The surface this binder covers lies near the start of the target, an Orc1-like AAA ATPase domain-containing protein from Euzebya. A loop, Pro3 to Arg7, leads into a helix whose exposed face runs from Arg8 through Val11, Asp12, Thr15, Ala16 and Val19 to Leu22. Beside it sit Val45, Pro49, Leu50 and Arg53 on a second helix, and Arg153, Asp154 and Glu157 on a third. Greasy patches therefore alternate with charges of both signs.

Target sequence: MTPFVGRRREVDALTARAVAGLDGESGVVVVAGPPGIGKSTLVDVVLAPLRSRDPIEVRHAHPDVPGWGLAALRGLIPPALVPPAPHIVVLEDLERLPLPALLALPEAVEGVRAARLLVIAQLCTTEDTPAAVHRMLEDPRLEVTRLRPLSSRDVEEMVVSAGLGAPGGRVSRAVQRATDGNPGLVRALVDTLVAEGAAS

The binder is a nanobody, numbered here sequentially along its chain. Three loops, CDR1 to CDR3, do most of the touching, helped by a few framework residues.

Starting design: EVQLVESGGGVVQPGGSLRLSCAASGSFDSINLMAWYRQAPGKQRELVALITSDGRISSADSVKGRFTISRVNAKDTVYLQMNSLRPEDTALYYCYMQPYGGGGLYHYWGQGTLVTVSS

All structures and binding outcomes below are computed; none has been measured. Each mutant is compared with the running best, which is at first the starting design.

## Mutant 1: Asp29Pro

Asp29 sits in CDR1, where its negative side chain only grazes the target's positive Arg8. The change puts proline there. Classify its effect on binding to the target: increased, decreased or unchanged?

Prediction: decreased. The running best stays as it was. Proline's placement is not modelled reliably, so there are no new contacts to read. A likely reason is the loss of a negative charge near Arg8.

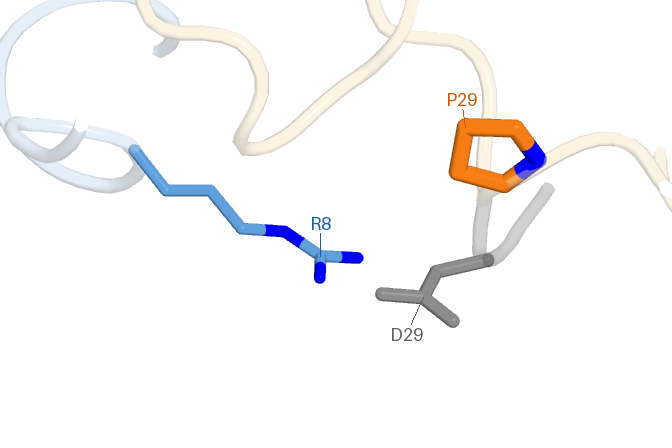
Asp29Pro laid onto the earlier design's pose, with the old side chain gray, the new one orange and the target's Arg8 blue. Throughout, dashed lines are the polar contacts of just the one model drawn; some don't hold up in repeat predictions, and the text doesn't count them.

## Mutant 2: Gly103Arg

Gly103, in CDR3, has no side chain to offer. Its backbone hydrogen-bonds with the backbone of the target's Gly6. Arginine adds a long, positive side chain. I'm worried Gly103Arg might wreck binding. Should I be?

Prediction: no, it should enhance it. Arg103 joins the running best. The backbone bond to Gly6 remains, while the new side chain forms a salt bridge with the target's Asp154 and lies against Arg153, Asp154 and Glu157. Arg153 is a like charge nearby, but the two acids probably outweigh it.

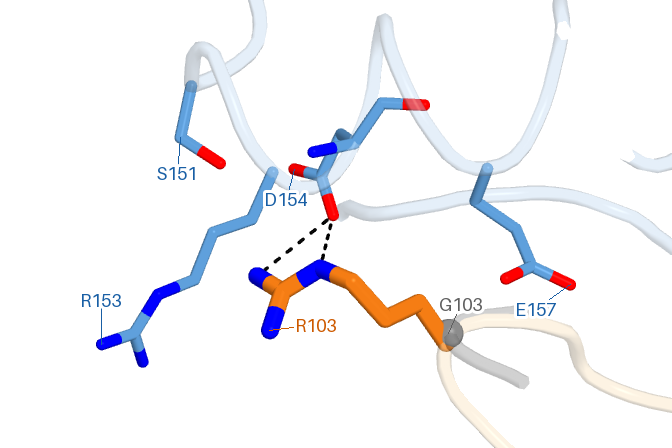
Gly103Arg beside the target's Ser151, Arg153, Asp154 and Glu157.

## Mutant 3: Leu105Tyr

Leu105, also in CDR3, pairs backbone to backbone with the target's Phe4. Tyrosine is larger and carries a hydroxyl. Is binding to the target diminished in the Leu105Tyr mutant?

Prediction: yes, greatly diminished. Leu105 stays. Surprisingly, Tyr105 gains contacts: it keeps the Phe4 pairing, hydrogen-bonds to Asp12 and to the backbone of Arg8, and rests against Arg8, Val11 and Val45. But the binder's Tyr100 loses its own bond to Asp12, Arg103 loses its pairing with Gly6, and Asp29 loses a salt bridge with Arg8. The bulkier side chain probably gains its contacts at its neighbors' expense.

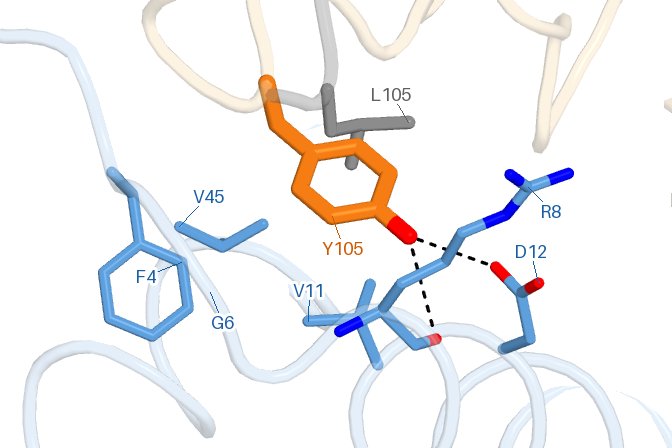
Leu105Tyr beside the target's Phe4, Gly6, Arg8, Val11, Asp12 and Val45.

## Mutant 4: Tyr100Asn

Tyr100, in CDR3, lays its ring against the target's Arg8 and hydrogen-bonds to Asp12. Asparagine is polar too, but smaller and without a ring. Would Tyr100Asn tighten or loosen the grip on the target?

Prediction: loosen it, by a large margin. Tyr100 stays. The model gives no trustworthy position for Asn100. The missing aromatic surface is the likeliest reason, since asparagine could still hydrogen-bond in principle.

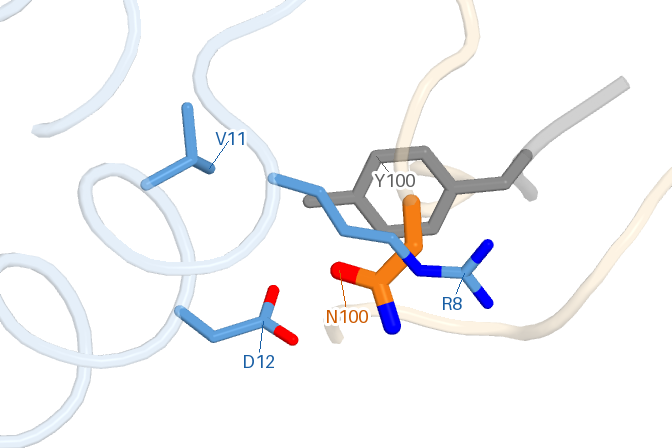
Tyr100Asn laid onto the earlier design's pose, near the target's Arg8, Val11 and Asp12.

## Mutant 5: Leu105Phe

Back to Leu105 and its backbone pairing with the target's Phe4. Phenylalanine is greasy like leucine, but bulkier, and it lacks tyrosine's hydroxyl. Classify the effect of Leu105Phe on binding: increased, decreased or unchanged?

Prediction: decreased, and strongly. Leu105 stays. No reliable contacts can be read for Phe105. As tyrosine fails here as well, an aromatic ring may simply be too large for this spot.

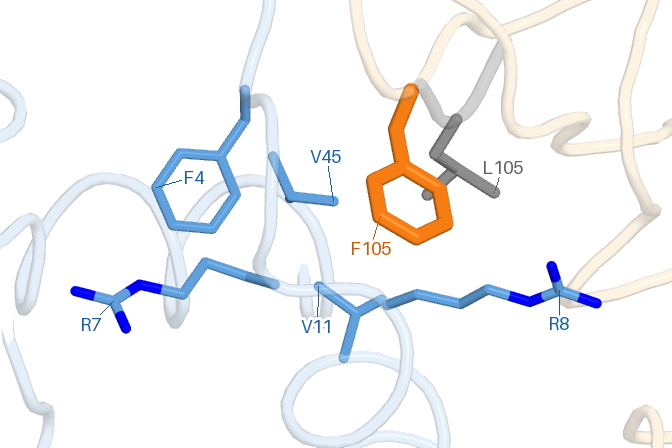
Leu105Phe beside the target's Phe4, Arg7, Arg8, Val11 and Val45.

## Mutant 6: Tyr100Lys

Tyr100 still rests on the target's Arg8 and hydrogen-bonds to Asp12. Lysine is long and positive, so it might pair with Asp12, yet it would also sit near positive Arg8. I'm worried Tyr100Lys might wreck binding. Should I be?

Prediction: yes, binding should worsen severely. Tyr100 stays. Lys100 has no dependable modelled position. Like asparagine, it lacks the ring, which probably matters more than any attraction to Asp12.

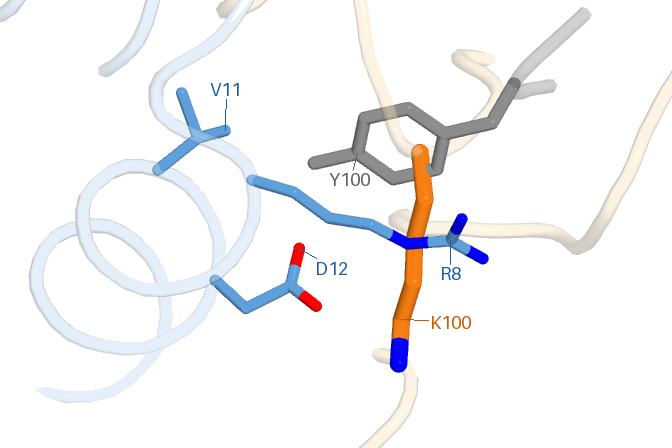
Tyr100Lys laid onto the earlier design's pose, near the target's Arg8, Val11 and Asp12.

## Mutant 7: Arg103Tyr

Arg103 now holds its salt bridge with the target's Asp154, its contacts with Arg153 and Glu157, and its backbone pairing with Gly6. Tyrosine swaps the charge for a ring. Is binding to the target diminished in the Arg103Tyr mutant?

Prediction: yes, diminished. Arg103 stays. Tyr103 turns to a different patch, Met1, Pro3, Met158 and Val190, and gives up both the salt bridge and the Gly6 pairing. Tyr100 gains contacts with Arg8, Val11 and Asp12, but Leu105 loses its pairing with Phe4 and Leu47 its backbone bond to Ser52. Losing the positive charge beside Asp154 is a likely cause.

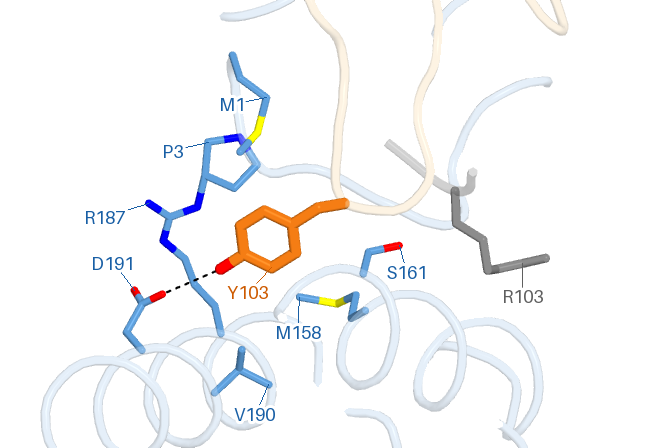
Arg103Tyr, with the old binder laid onto the new pose, near the target's Met1, Pro3, Met158, Ser161, Arg187, Val190 and Asp191.

## Mutant 8: Leu33Gln

Leu33, in CDR1, presses its greasy side chain against the target's Pro49. Glutamine is similar in size but polar. Would Leu33Gln tighten or loosen the grip on the target?

Prediction: loosen it, by a large margin. Leu33 stays. Gln33 cannot be placed with confidence. A polar group facing nonpolar Pro49 is a plausible culprit.

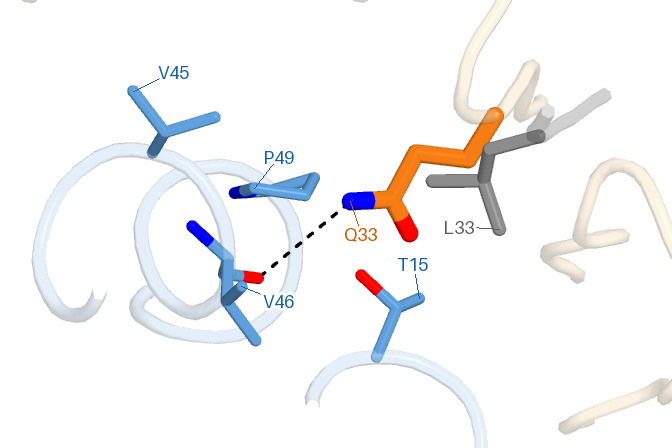
Leu33Gln beside the target's Thr15, Val45, Val46 and Pro49.

## Mutant 9: Tyr100Trp

Tyr100 comes up again, with its ring on the target's Arg8 and its hydrogen bond to Asp12. Tryptophan is aromatic too, but larger. Classify the effect of Tyr100Trp on binding: increased, decreased or unchanged?

Prediction: increased. Trp100 joins the running best. It keeps a hydrogen bond to Asp12 and spreads over Gly6, Arg7, Arg8 and Val11, while the binder's Asn32 now rests against Asp12. The broader aromatic surface probably helps.

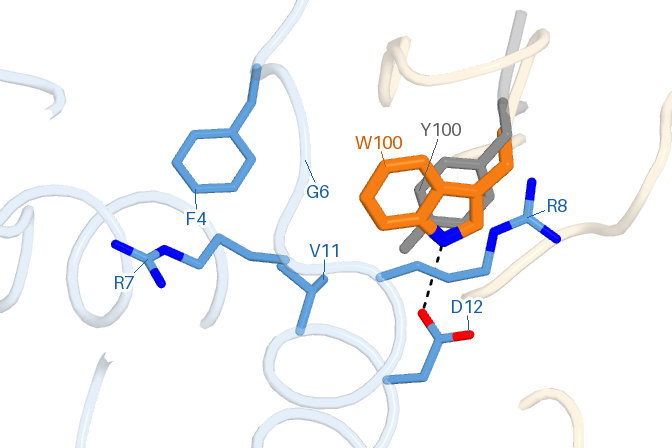
Tyr100Trp beside the target's Phe4, Gly6, Arg7, Arg8, Val11 and Asp12.

## Mutant 10: Arg56Leu

Arg56, in CDR2, forms a salt bridge with the target's Glu25 and lies along Ala16 and Ala20. Leucine is greasy and uncharged. I'm worried Arg56Leu might wreck binding. Should I be?

Prediction: yes, binding should worsen. Arg56 stays. Leu56 still touches Ala16, but the salt bridge and the Ala20 contact are gone. The binder's Leu47 picks up Arg53, which does not make up the difference. The lost charge pairing is the likely reason.

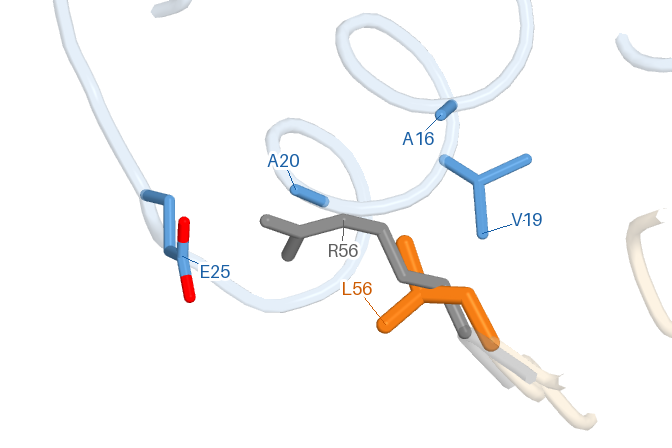
Arg56Leu beside the target's Ala16, Val19, Ala20 and Glu25.

## Mutant 11: Ser58Thr + Gly104Ser + Tyr106Arg

Three changes arrive together. Ser58, in CDR2, lies just within reach of the target's Val19 and Leu22. Gly104, in CDR3, brushes Pro3 and Phe4. Tyr106, also in CDR3, rests on Met1 and Pro3. Is binding to the target diminished in this mutant?

Prediction: no; it is enhanced. All three changes join the running best. Thr58 now lies against Val19, Ser104 hydrogen-bonds to Glu157, and Arg106 has no lasting contact. Elsewhere, the binder's Asp61 forms a salt bridge with Arg53, while Leu50 leaves Val19 and Tyr96 leaves Pro49. Since the changes were never modelled separately, none can be credited alone.

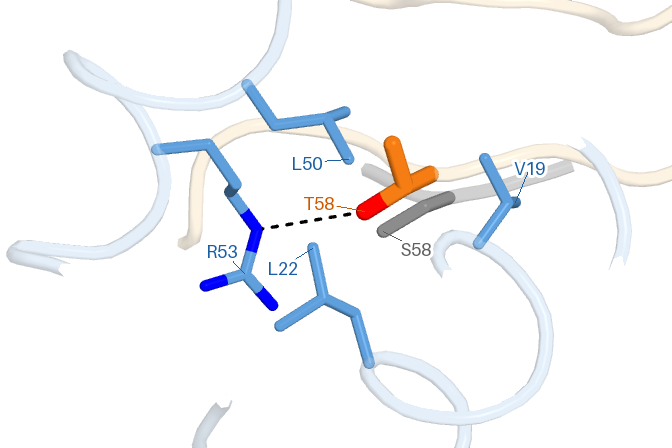
Ser58Thr beside the target's Val19, Leu22, Leu50 and Arg53.

## Mutant 12: Arg103Phe

Arg103 still bridges to the target's Asp154, touches Arg153 and Glu157, and pairs with Gly6 through its backbone. Phenylalanine offers a greasy ring instead. Would Arg103Phe tighten or loosen the grip on the target?

Prediction: loosen it. Arg103 stays. Phe103 keeps the Gly6 pairing and touches Val5, Asp154 and Glu157, but it has no charge to offer the acids. Ser104 also loses its bond to Glu157. The missing salt bridge again seems the simplest reason.

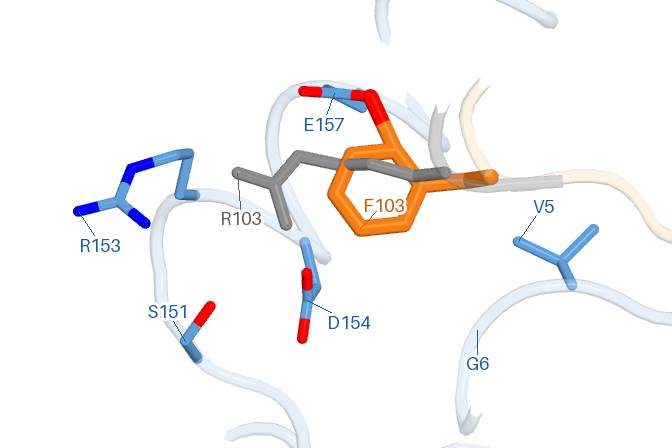
Arg103Phe beside the target's Val5, Gly6, Ser151, Arg153, Asp154 and Glu157.

## Mutant 13: Arg103Met

The same arginine, with the same partners, now gives way to methionine, which is flexible and long but uncharged. Classify the effect of Arg103Met on binding: increased, decreased or unchanged?

Prediction: decreased. Arg103 stays. Met103 keeps the backbone pairing with Gly6 and still touches Asp154 and Glu157, so contact alone does not seem to be enough; charge probably counts. Ser30's bond to Arg8 and Ser104's bond to Glu157 vanish too.

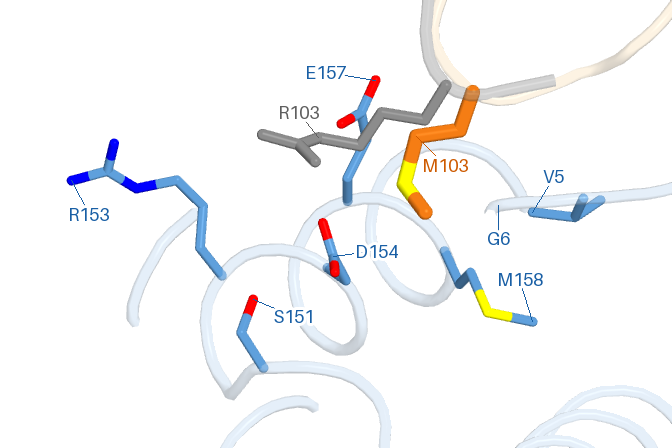
Arg103Met beside the target's Val5, Gly6, Ser151, Arg153, Asp154, Glu157 and Met158.

## Mutant 14: Leu105Arg

Leu105 now touches the target's Phe4 with its side chain as well as pairing with it through the backbone. Arginine is longer and positive. I'm worried Leu105Arg might wreck binding. Should I be?

Prediction: yes, binding should worsen severely. Leu105 stays. Arg105 has no dependable position in the model. A long, charged side chain probably suits the place beside greasy Phe4 poorly.

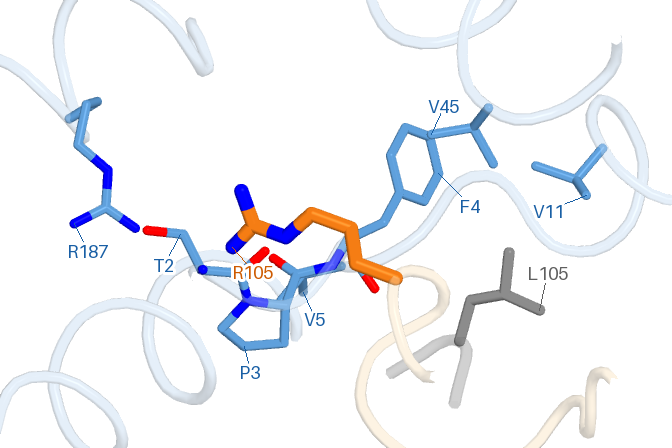
Leu105Arg laid onto the earlier design's pose, near the target's Thr2, Pro3, Phe4, Val5, Val11, Val45 and Arg187.

## Mutant 15: Gln98Thr

Gln98, in CDR3, has only a light touch on the target's Val45 and Pro49. Threonine is shorter. Is binding to the target diminished in the Gln98Thr mutant?

Prediction: yes, diminished. Gln98 stays. Thr98 makes no lasting contact, perhaps because it is too short. Tyr96 regains Pro49, but Asn32 lets go of Asp12. These small shifts do not fully explain the result.

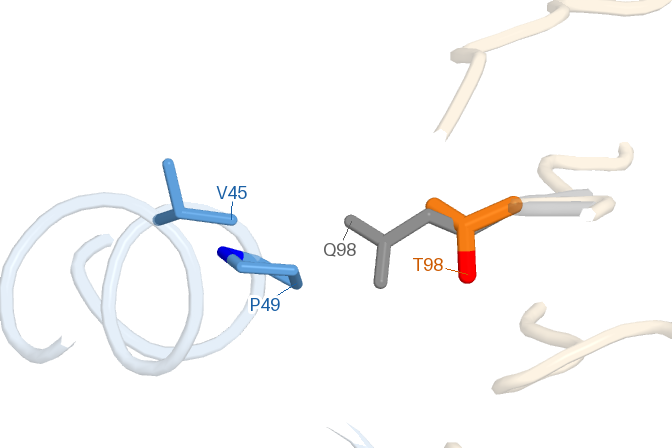
Gln98Thr beside the target's Val45 and Pro49.

## Mutant 16: Leu33Pro

Leu33 still presses on the target's Pro49. Proline is nonpolar as well, but smaller and more rigid. Would Leu33Pro tighten or loosen the grip on the target?

Prediction: loosen it. Leu33 stays. Pro33 only skims Pro49. The neighboring Asn32 swaps its hydrogen bond to Thr15 for one to Asp12, and Tyr37 and Leu47 gain contacts with Pro49 and Leu50. Leucine's fuller greasy surface is probably what is missed.

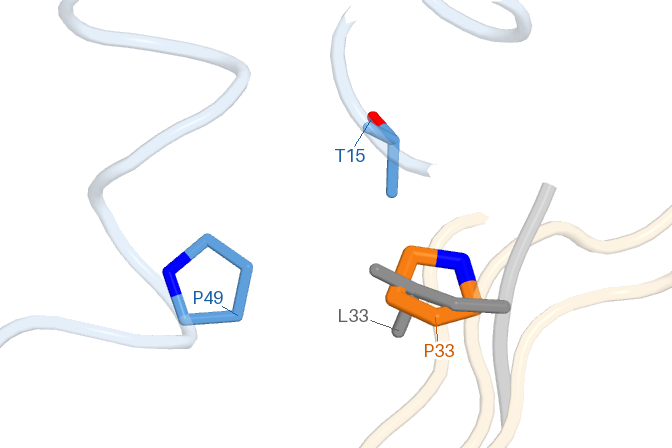
Leu33Pro beside the target's Thr15 and Pro49.

## The overall best

The overall best is the mutant that brought in Ser58Thr + Gly104Ser + Tyr106Arg, on top of Gly103Arg and Tyr100Trp. It is predicted to bind far better than the starting design.

Final design: EVQLVESGGGVVQPGGSLRLSCAASGSFDSINLMAWYRQAPGKQRELVALITSDGRITSADSVKGRFTISRVNAKDTVYLQMNSLRPEDTALYYCYMQPWGGRSLRHYWGQGTLVTVSS

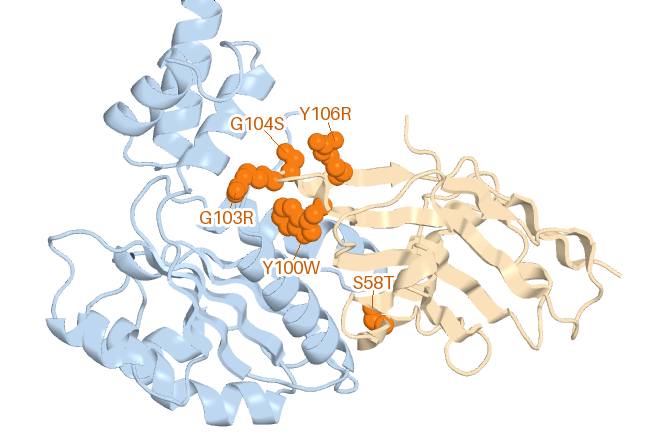
The whole final complex, with the target pale blue, the binder pale orange, and the side chains that differ from the start shown as orange spheres.

## What this target wants from a binder

The predictions favor a large aromatic side chain at position 100, over the target's Arg8 and Val11 and within reach of Asp12: tryptophan does better than tyrosine, while asparagine and lysine do far worse. At 103 they favor arginine, facing Asp154 and Glu157. Tyrosine, phenylalanine and methionine all fall short there, even when they keep some contact.

Position 105 wants leucine beside Phe4; both aromatic rings and arginine cost a great deal. Position 33 wants leucine against Pro49, with polar glutamine costing more than proline. Position 56 wants a positive charge for Glu25, judging by the one replacement tried. Asp29, near Arg8, and Gln98 are also best left alone, though each was tested only once and the case of Gln98 is poorly explained.

Threonine at 58, serine at 104 and arginine at 106 are favored only as a set. The broad advice is to match charges with their opposites, keep greasy side chains on Pro49 and Phe4, and avoid extra bulk at 105.